Target, a SnoaL-like domain-containing protein (possibly one domain of it): MPSRREADGAEPESGRQGGDANGEGPGDERDKRGPVALARAYYGALDTGEYDRLRSLLDPGFVQNRPDRTFEGRDRFVAFMRDERPNTDTTHVVERVYPAGPGVAVRGRLLDADGEELFAFVDVFGVEDGRLTALETYAADS
Starting binder, an antibody Fv with heavy chain HC and light chain LC: VH: EVQLQQSGPELEKPGASVKISCMASGYTFTDYSMNWVKQSNGKSLEWIGNIYPGNGGTRYNQKFKDKATLTVDKSSSTAYMQLKSLTSEDSAVYYCARPSSPTKNHSVMAYWGQGTSVTVSS VL: DIVMTQSPATLSVTPGDRVSLSCRASQSLMKLFHWYQQKSHESPRLLIKYGKPTDIPSRFSGSGSGSDFTLSINSVEPEDVGVYYCQNAVTLPLTFGSGTKLEIK

The two are predicted to dock like this:
């Protein structure tokens, strides 16, 4: 079970222009992270339900393609992750990281709150200007 | 032992409201989300929504958003569902259900109450 | 909303038969689905979580990925009589199939 604050939902200030406590905006130092650090921050934000932080990691035009659907645009993606995911409190277990030019590919497993594996995945992230611009998600057959 | 004990059968007139309860025991009530499910004609299952007692947060199936209101009373470890503006379409058995792990939102319904029959007749 | 289509509606079998219950989703669920059993006058019981058995008899198994799923019982026993439901677990609202009734001849 994640920490008692993994009950998340609490995002005292959600604001795109300001992001959150550490702020998003001109000169946000967190946005200068390398691709691997961005990918890990992405998984951390999803797993803890910190949607203002998730938003701050993504380019406004962020696109995700995955086996069941495509999300076009940061706002639609973040809204789905906040409001429509049936299973929150997940854990993305990063098993291997592969350099991918300006981006990164990650092989891992997604676990639910019970620690049960939902699926194994390969995520291929595009990165520009310190933000995630694209994600291609491939799920492995078990 | 985890138990979800629901209130007894209800017989109501169209237009009335009913509030059914689900009393939880055998676990820390505030740590686990509670789902509500409607079963019509002993067959069709429909998810109504859930509530996380720790913070009162709710998520509703859009179909039931204007029909059902989910609440909790942490002091009595009881979840409630109120159905308003009853019609014959609301006649069903209603279940509360809890996931296997402490979590705000989980798609698994591992422990179920015994069901509450609601009958709406004119 | 994701539509879950189950077939057959009713399956009549002899004890010891191997049976398969089908569930088809209107879009890919990958492996994010569950199966429940409901015996007469009882609440539903979770059988399969994310396509994998829970603490249930070994004769039950789940298979499938994407949009086509199967619940298999490799040697039906009389206590298996009931209705079986599949459930979407990939997006809200959570949705269920209409059920397959398993009965013994």
């Amino acid at each position: 079970m994640p920490s008692r604050r993994e009950a998340d939902g609490a995002e005292p200030e959600s604001g795109r222009q300001g992001g959150d406590a550490n702020g998003e905006g001109p000169g946000d130092e967190r946005d200068k992270r390398g691709p691997v650090a961005l990918a890990r921050a992405y998984y951390g934000a999803l797993d803890t339900g910190e949607y203002d932080r998730l938003r701050s990691l993504l380019d406004p035009g962020f696109v995700q393609n995955r086996p069941d659907r495509t999300f076009e645009g940061r706002d639609r993606f973040v809204a789905f992750m906040r409001d429509e995911r049936p299973n929150t409190d997940t854990t993305h277990v990063v098993e291997r990281v592969y350099p991918a030019g300006p981006g990164v590919a990650v092989r891992g497993r997604l676990l639910d709150a019970d620690g049960e594996e939902l699926f194994a995945f390969v995520d291929v992230f595009g990165v520009e200007d310190g933000r995630l611009t694209a994600l291609e998600t491939y799920a492995a057959d078990s | 032992e985890v138990q979800l004990q629901q209130s007894g059968p209800e017989l109501e007139k169209p237009g009335a409201s009913v509030k059914i309860s689900c009393m939880a025991s055998g676990y820390t009530f505030t740590d686990y989300s509670m789902n509500w499910v409607k079963q019509s004609n002993g067959k069709s299952l429909e998810w109504i929504g859930n509530i996380y007692p720790g913070n009162g947060g709710t998520r509703y199936n859009q179909k039931f958003k204007d029909k059902a209101t989910l609440t909790v009373d942490k002091s009595s470890s009881t979840a409630y569902m109120q159905l308003k503006s009853l019609t014959s379409e609301d006649s069903a058995v209603y279940y509360c259900a809890r996931p296997s792990s402490p979590t705000k939102n989980h798609s698994v319904m591992a422990y179920w109450g015994q069901g509450t029959s609601v009958t709406v007749s004119s | 909303d994701i539509v879950m289509t189950q077939s057959p509606a009713t399956l009549s079998v002899t004890p010891g038969d191997r049976v398969s219950l089908s569930c088809r989703a209107s879009q890919s669920l990958m492996k994010l689905f569950h199966w429940y059993q409901q015996k007469s006058h009882e609440s539903p019981r979770l059988l399969i979580k994310y396509g994998k058995p829970t603490d249930i008899p070994s004769r039950f198994s789940g298979s499938g990925s994407g949009s086509d799923f199967t619940l298999s019982i490799n040697s039906v026993e009389p206590e298996d009589v009931g209705v079986y439901y599949c459930q979407n677990a990939v997006t809200l609202p959570l949705t269920f199939g209409s059920g397959t009734k398993l009965e013994i001849k």

Residues are numbered sequentially along each chain. HC or LC marks a binder residue; every other residue named belongs to the target.

The site combines a loop, E84 to D89, with an acidic stretch around D112, D114, E116 and E117, and nonpolar surface from P67, F80, L118 and F119. In the starting model, the third HC loop runs along P86 to D89 and reaches D112 and D114. The LC covers the nonpolar surface, while LC K49 forms salt bridges with D114 and E116. Every structure and every change in binding described here is computed; none has been tested in the lab.

## Design 1: HC107, LC28, LC50

The swaps are HC S107→F, LC S28→A and LC Y50→R. HC S107 hydrogen-bonds to N87 and pairs its backbone with P86. LC S28 sits against D68. LC Y50 hydrogen-bonds to N87 and D112 and rests on L118.

Would the S107→F, S28→A, Y50→R variant be a stronger or a weaker candidate for binding the target?

Prediction: Weaker, it seems, and by a wide margin. The model no longer places the binder reliably, so there are no new contacts to read, and the three swaps can't be separated. The starting design stays the current lead.

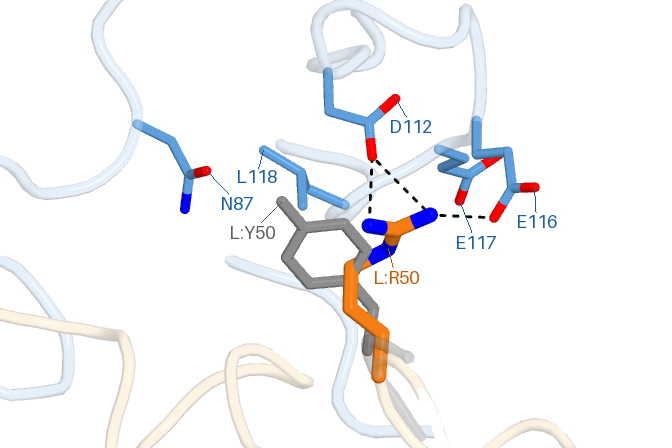
Close-up of LC Y50→R, with the old side chain gray, the new one orange, and target residues N87, D112, E116, E117 and L118 blue. Only one of the repeated predictions is pictured each time, with dashes for its possible hydrogen bonds; some don't hold up in repeat predictions, and the text doesn't count them.

## Design 2: HC105, HC106, LC30

The swaps are HC N105→S, HC H106→F and LC M30→L. HC N105 holds T88 through both backbone and side chain. HC H106 pairs its backbone with P86 and hydrogen-bonds to D112. LC M30 covers P67 and F119.

Is this triple variant worth synthesizing if my goal is tighter binding?

Prediction: Probably not; binding looks unchanged. HC S105 now hydrogen-bonds to D89 and to the backbones of T88 and D89. HC F106 trades the D112 bond for contact with P86, and LC L30 adds A139. Elsewhere, HC S100 and HC S101 lose their bonds to D114, so gains and losses may roughly cancel. The current lead stays.

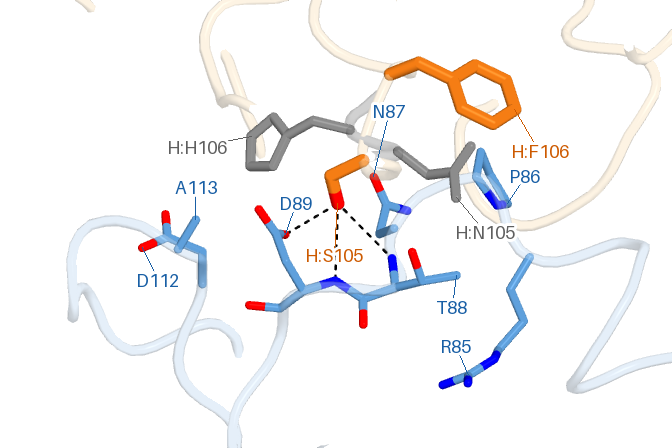
Close-up of HC N105→S and HC H106→F, with target residues R85, P86, N87, T88, D89, D112 and A113.

## Design 3: HC101

One swap: HC S101→T. HC S101 hydrogen-bonds to D114 and lies against it.

After S101→T, how well is this binder expected to bind?

Prediction: Probably better than before. HC T101 gives up the hydrogen bond but touches both A113 and D114. Threonine is slightly larger than serine, and the added contact may outweigh the lost bond. This design becomes the current lead.

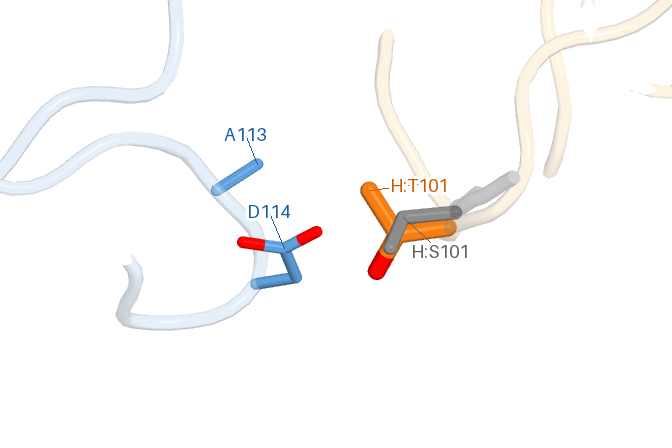
Close-up of HC S101→T, with target residues A113 and D114.

## Design 4: HC55, HC105, LC49

The swaps are HC N55→S, HC N105→Q and LC K49→M. HC N55 has no lasting contact with the target. HC N105 bonds to T88 and rests on it, and LC K49 forms a salt bridge with D114.

Would this variant be a stronger or a weaker candidate for binding the target?

Prediction: Weaker, it seems, and by a wide margin. HC Q105 only grazes P86, N87 and D89, and LC M49 touches nothing steadily. HC T101 also loses A113 and D114. Removing a positive charge from beside acidic residues probably hurts, but the swaps came together and the blame can't be divided. The lead stays.

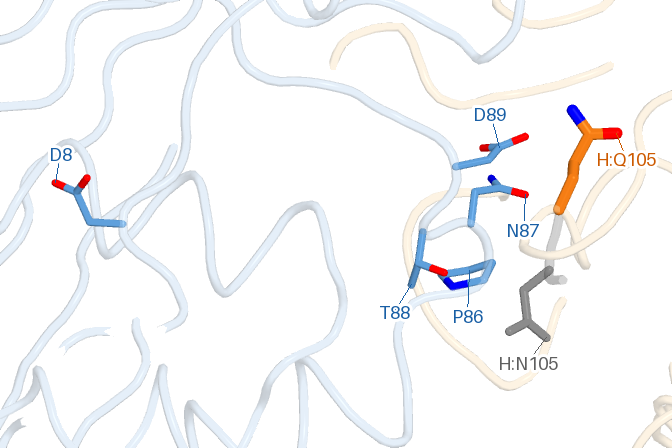
Close-up of HC N105→Q, with target residues D8, P86, N87, T88 and D89.

## Design 5: HC107

One swap: HC S107→A. HC S107 hydrogen-bonds to N87 through both its backbone and its side chain.

Is the S107→A variant worth synthesizing if my goal is tighter binding?

Prediction: No, it probably binds worse. HC A107 rests on P86, but its side chain can't hydrogen-bond to N87. That lost polar contact is a likely reason. Nearby, HC N105 also loses its backbone pairing with T88. The lead stays.

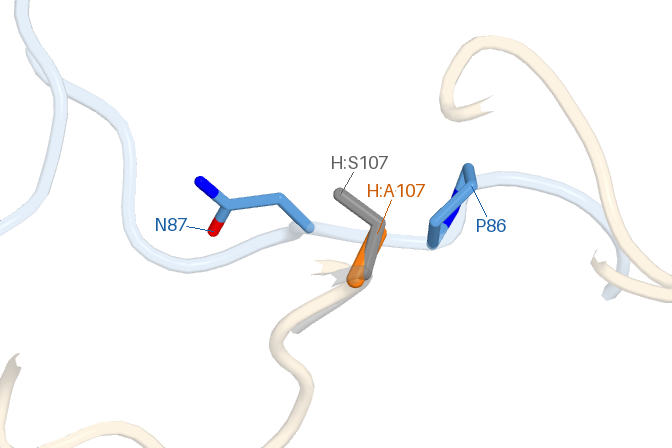
Close-up of HC S107→A, with target residues P86 and N87.

## Design 6: LC28, LC89, LC92

The swaps are LC S28→L, LC A89→V and LC L92→Y. LC S28 sits against D68, and LC A89 makes only slight contact with P86 and N87. LC L92 pairs its backbone with E84 and covers E84 and P86.

After these three swaps, how well is this binder expected to bind?

Prediction: Probably about as well as before. LC L28 adds P67, and LC V89 gains a backbone hydrogen bond to N87. LC Y92 still covers E84 and P86 but loses the backbone pairing. HC T101 moves from A113 and D114 to a hydrogen bond with D89. No single contact explains the balance, and the lead stays.

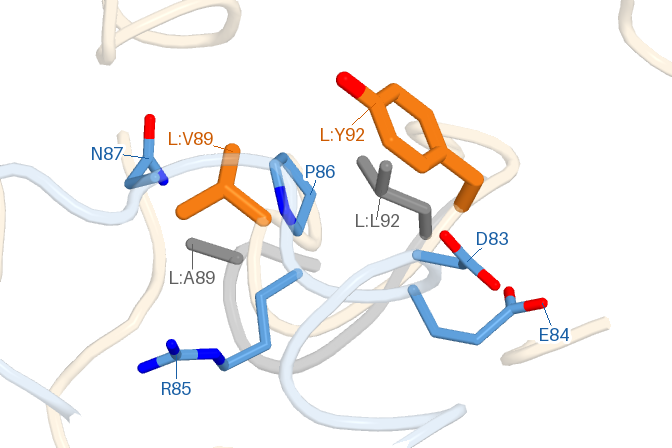
Close-up of LC L92→Y and LC A89→V, with target residues D83, E84, R85, P86 and N87.

## Design 7: LC89

One swap: LC A89→N. LC A89 makes only slight contact with P86 and N87.

Would the A89→N variant be a stronger or a weaker candidate for binding the target?

Prediction: Neither; it seems equivalent. LC N89 touches the same two residues just as lightly. Its polar side chain finds no hydrogen bond here, which may be why little changes. The lead stays.

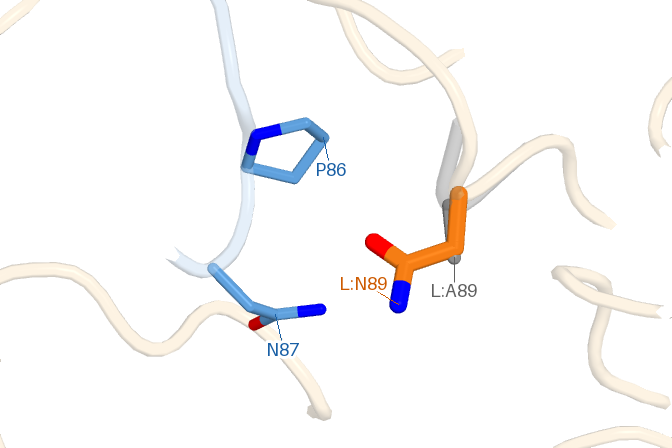
Close-up of LC A89→N, with target residues P86 and N87.

## Design 8: LC31

One swap: LC K31→R. LC K31 lies along S142 and hydrogen-bonds to its backbone.

Is the K31→R variant worth synthesizing if my goal is tighter binding?

Prediction: Probably not; binding looks unchanged. LC R31 stays against S142 but hydrogen-bonds to the backbone of L118 instead. Both side chains are long and positively charged, so one plausibly stands in for the other. The lead stays.

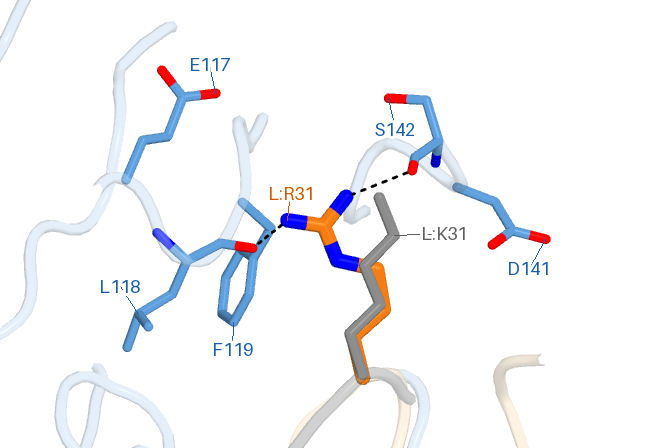
Close-up of LC K31→R, with target residues E117, L118, F119, D141 and S142.

## Design 9: HC100, HC103, LC94

The swaps are HC S100→E, HC T103→I and LC L94→F. HC S100 lies near D114 with little contact, HC T103 hydrogen-bonds to D89, and LC L94 covers P86.

After these three swaps, how well is this binder expected to bind?

Prediction: Probably much less well than before. The binder's placement becomes unreliable, so the new contacts can't be read. HC E100 would bring a negative charge near acidic D114, one possible problem, but nothing here isolates it. The lead stays.

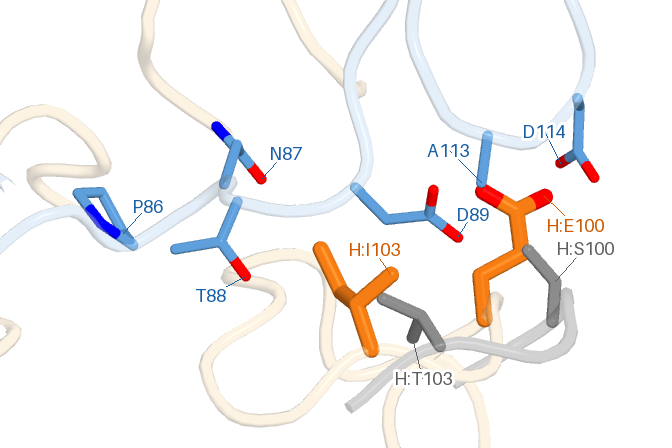
Close-up of HC T103→I and HC S100→E, with target residues P86, N87, T88, D89, A113 and D114.

## Design 10: LC30, LC50, LC89

The swaps are LC M30→I, LC Y50→F and LC A89→N. LC M30 covers P67. LC Y50 hydrogen-bonds to N87 and D112 and rests on D112 and L118. LC A89 makes slight contact with P86 and N87.

Would this variant be a stronger or a weaker candidate for binding the target?

Prediction: Stronger, it seems. LC I30 covers F119 as well as P67. LC F50 loses both hydrogen bonds but keeps its contact with D112 and L118. LC N89 now hydrogen-bonds to N87, perhaps replacing one that LC Y50 gave up. The gain belongs to the set, since no swap is isolated. This design becomes the current lead.

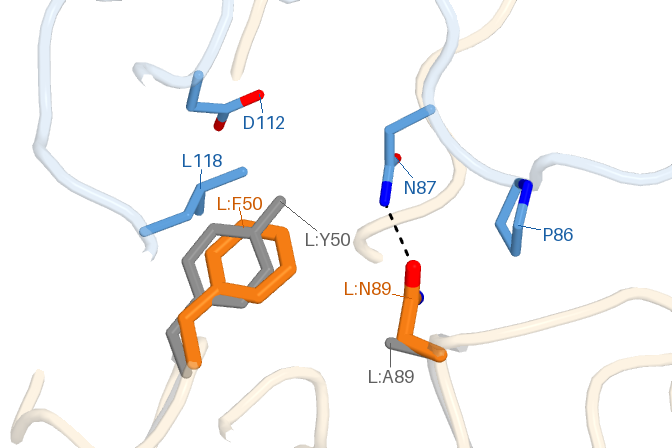
Close-up of LC Y50→F and LC A89→N, with target residues P86, N87, D112 and L118.

## Design 11: LC90

One swap: LC V90→L. LC V90 makes only slight contact with R66, D68, F80 and P86.

Is the V90→L variant worth synthesizing if my goal is tighter binding?

Prediction: Yes, likely worth it. LC L90 settles against D68. Leucine is larger than valine, so it may simply cover more of the surface. This design becomes the current lead.

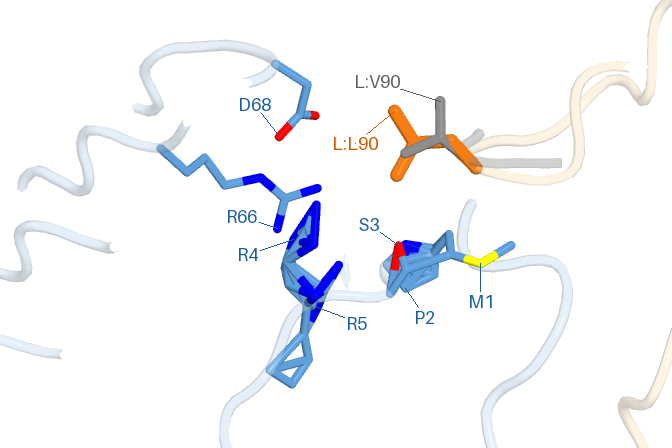
Close-up of LC V90→L, with target residues M1, P2, S3, R4, R5, R66 and D68.

## Design 12: HC101, HC108, LC30

The swaps are HC T101→R, HC V108→M and LC I30→R. HC T101 rests on A113 and D114, HC V108 just meets N87, and LC I30 covers P67, F119 and A139.

After these three swaps, how well is this binder expected to bind?

Prediction: Probably much less well than before. HC R101 gains a salt bridge with D114, and LC K52 gains one with E116, yet neither rescues the design. HC M108 changes little. LC R30 places a charge against largely nonpolar surface, a plausible cost, though the swaps aren't separated. The lead stays.

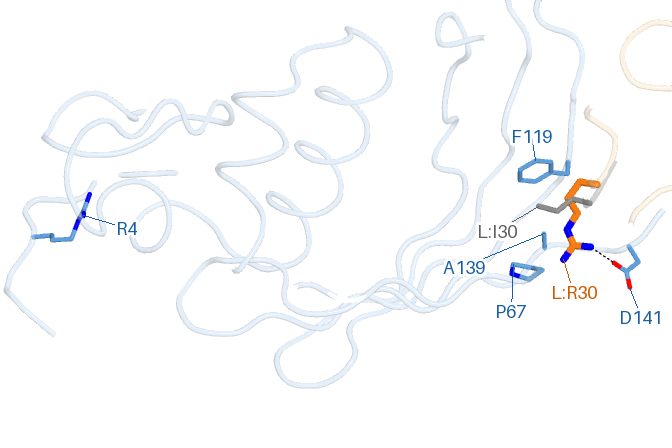
Close-up of LC I30→R, with target residues R4, P67, F119, A139 and D141.

## Design 13: HC101

One swap: HC T101→Y. HC T101 rests on A113 and D114.

Would the T101→Y variant be a stronger or a weaker candidate for binding the target?

Prediction: Weaker, it seems. HC Y101 keeps both contacts, but HC N105 loses its backbone pairing with T88, and HC R59 loses its bond to the backbone of R85. The much bulkier side chain may disturb its neighbors. The lead stays.

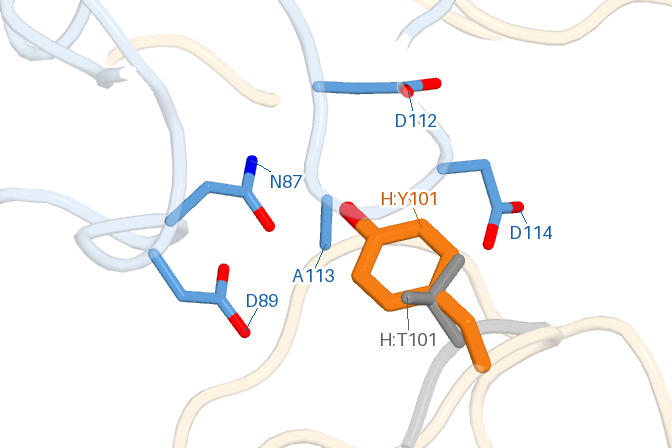
Close-up of HC T101→Y, with target residues N87, D89, D112, A113 and D114.

## Design 14: HC108, LC28, LC50

The swaps are HC V108→I, LC S28→T and LC F50→L. HC V108 just meets N87, LC S28 sits against D68, and LC F50 rests on D112 and L118.

Is this triple variant worth synthesizing if my goal is tighter binding?

Prediction: No, it probably binds far worse. HC I108 lightly meets D112 instead, and LC T28 adds P67. LC L50 keeps L118 but loses D112, perhaps because leucine lacks the broad aromatic ring. New polar contacts elsewhere, including a salt bridge from LC K31 to E117, don't compensate. The share due to each swap is unknown, and the lead stays.

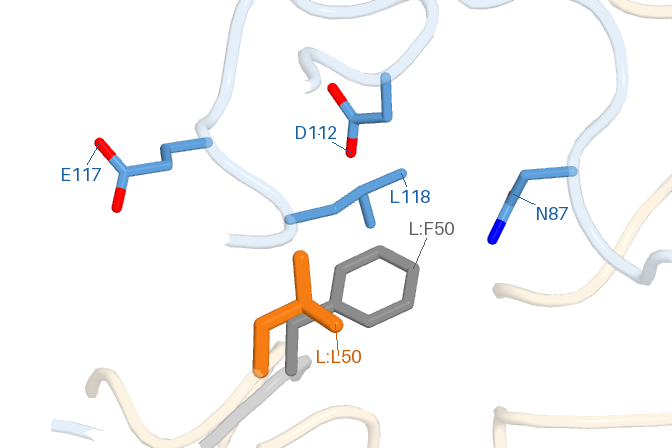
Close-up of LC F50→L, with target residues N87, D112, E117 and L118.

## Design 15: LC31, LC90, LC92

The swaps are LC K31→A, LC L90→I and LC L92→I. LC K31 lies along S142 and LC L90 against D68. LC L92 covers E84 and P86 and pairs its backbone with E84.

After these three swaps, how well is this binder expected to bind?

Prediction: Probably less well than before. Both isoleucines keep the listed contacts, but LC A31 loses S142, probably because alanine is too short. HC T103 also loses its hydrogen bond to D89. The swaps aren't separated, and the lead stays.

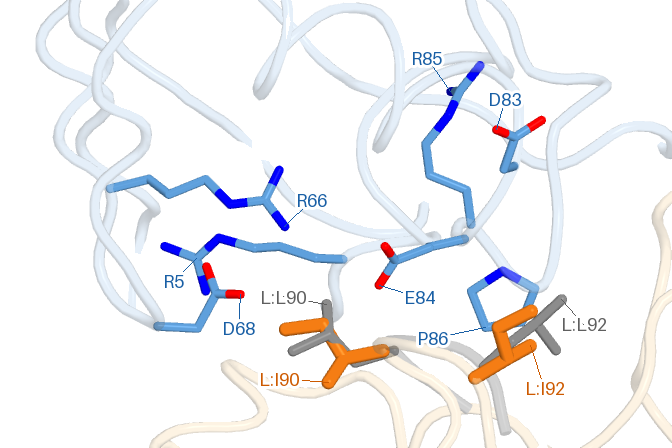
Close-up of LC L90→I and LC L92→I, with target residues R5, R66, D68, D83, E84, R85 and P86.

## The final design

The overall best is the design from LC V90→L. It carries HC S101→T and LC M30→I, Y50→F, A89→N and V90→L, and is predicted to bind far better than the start.

Final binder: VH: EVQLQQSGPELEKPGASVKISCMASGYTFTDYSMNWVKQSNGKSLEWIGNIYPGNGGTRYNQKFKDKATLTVDKSSSTAYMQLKSLTSEDSAVYYCARPSTPTKNHSVMAYWGQGTSVTVSS VL: DIVMTQSPATLSVTPGDRVSLSCRASQSLIKLFHWYQQKSHESPRLLIKFGKPTDIPSRFSGSGSGSDFTLSINSVEPEDVGVYYCQNNLTLPLTFGSGTKLEIK

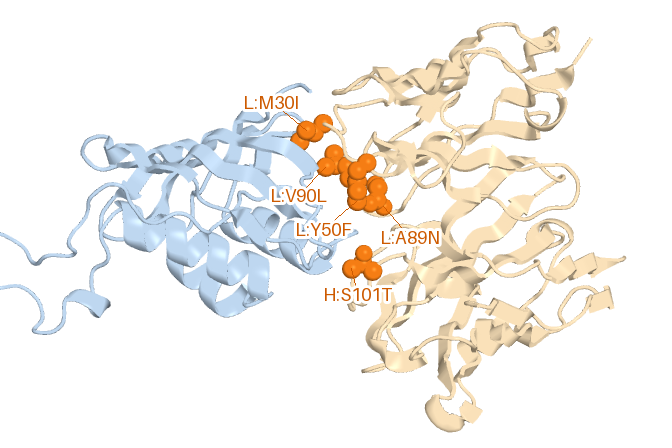
The whole final complex, with the target pale blue, the binder pale orange, and side chains that differ from the start shown as orange spheres.

## What this target wants from a binder

Along the P86 to D89 loop, the predictions favor small, polar HC residues. HC S107 is the clearest case: alanine alone weakens the design, and phenylalanine appears in a set that fails badly. At HC N105, serine is tolerated within a neutral set, while glutamine appears in a much weaker one.

Beside A113 and D114, HC101 favors threonine. Serine and tyrosine both look weaker in single swaps, and arginine's salt bridge doesn't save its set.

On the LC side, the predictions favor nonpolar side chains over P67 and F119, with isoleucine at LC30 in the best design and arginine there in a failing set. LC50 seems to suit an aromatic residue: phenylalanine sits in an improved set, arginine and leucine in much weaker ones. Leucine at LC90 is better supported, since it improves the design alone.

Positive charge appears useful at LC K49, near the acidic residues, though its loss was tested only alongside other swaps. At LC31, lysine and arginine look interchangeable, while alanine belongs to a weaker set. Asparagine at LC89 is neutral alone, so its value may depend on its neighbors.

The main things to avoid are bulk at HC101, loss of the serine at HC107, and charge at LC30. The last rests on a combined trial and is the least certain. A new salt bridge or hydrogen bond isn't enough by itself: several weaker designs gain one while losing contacts elsewhere.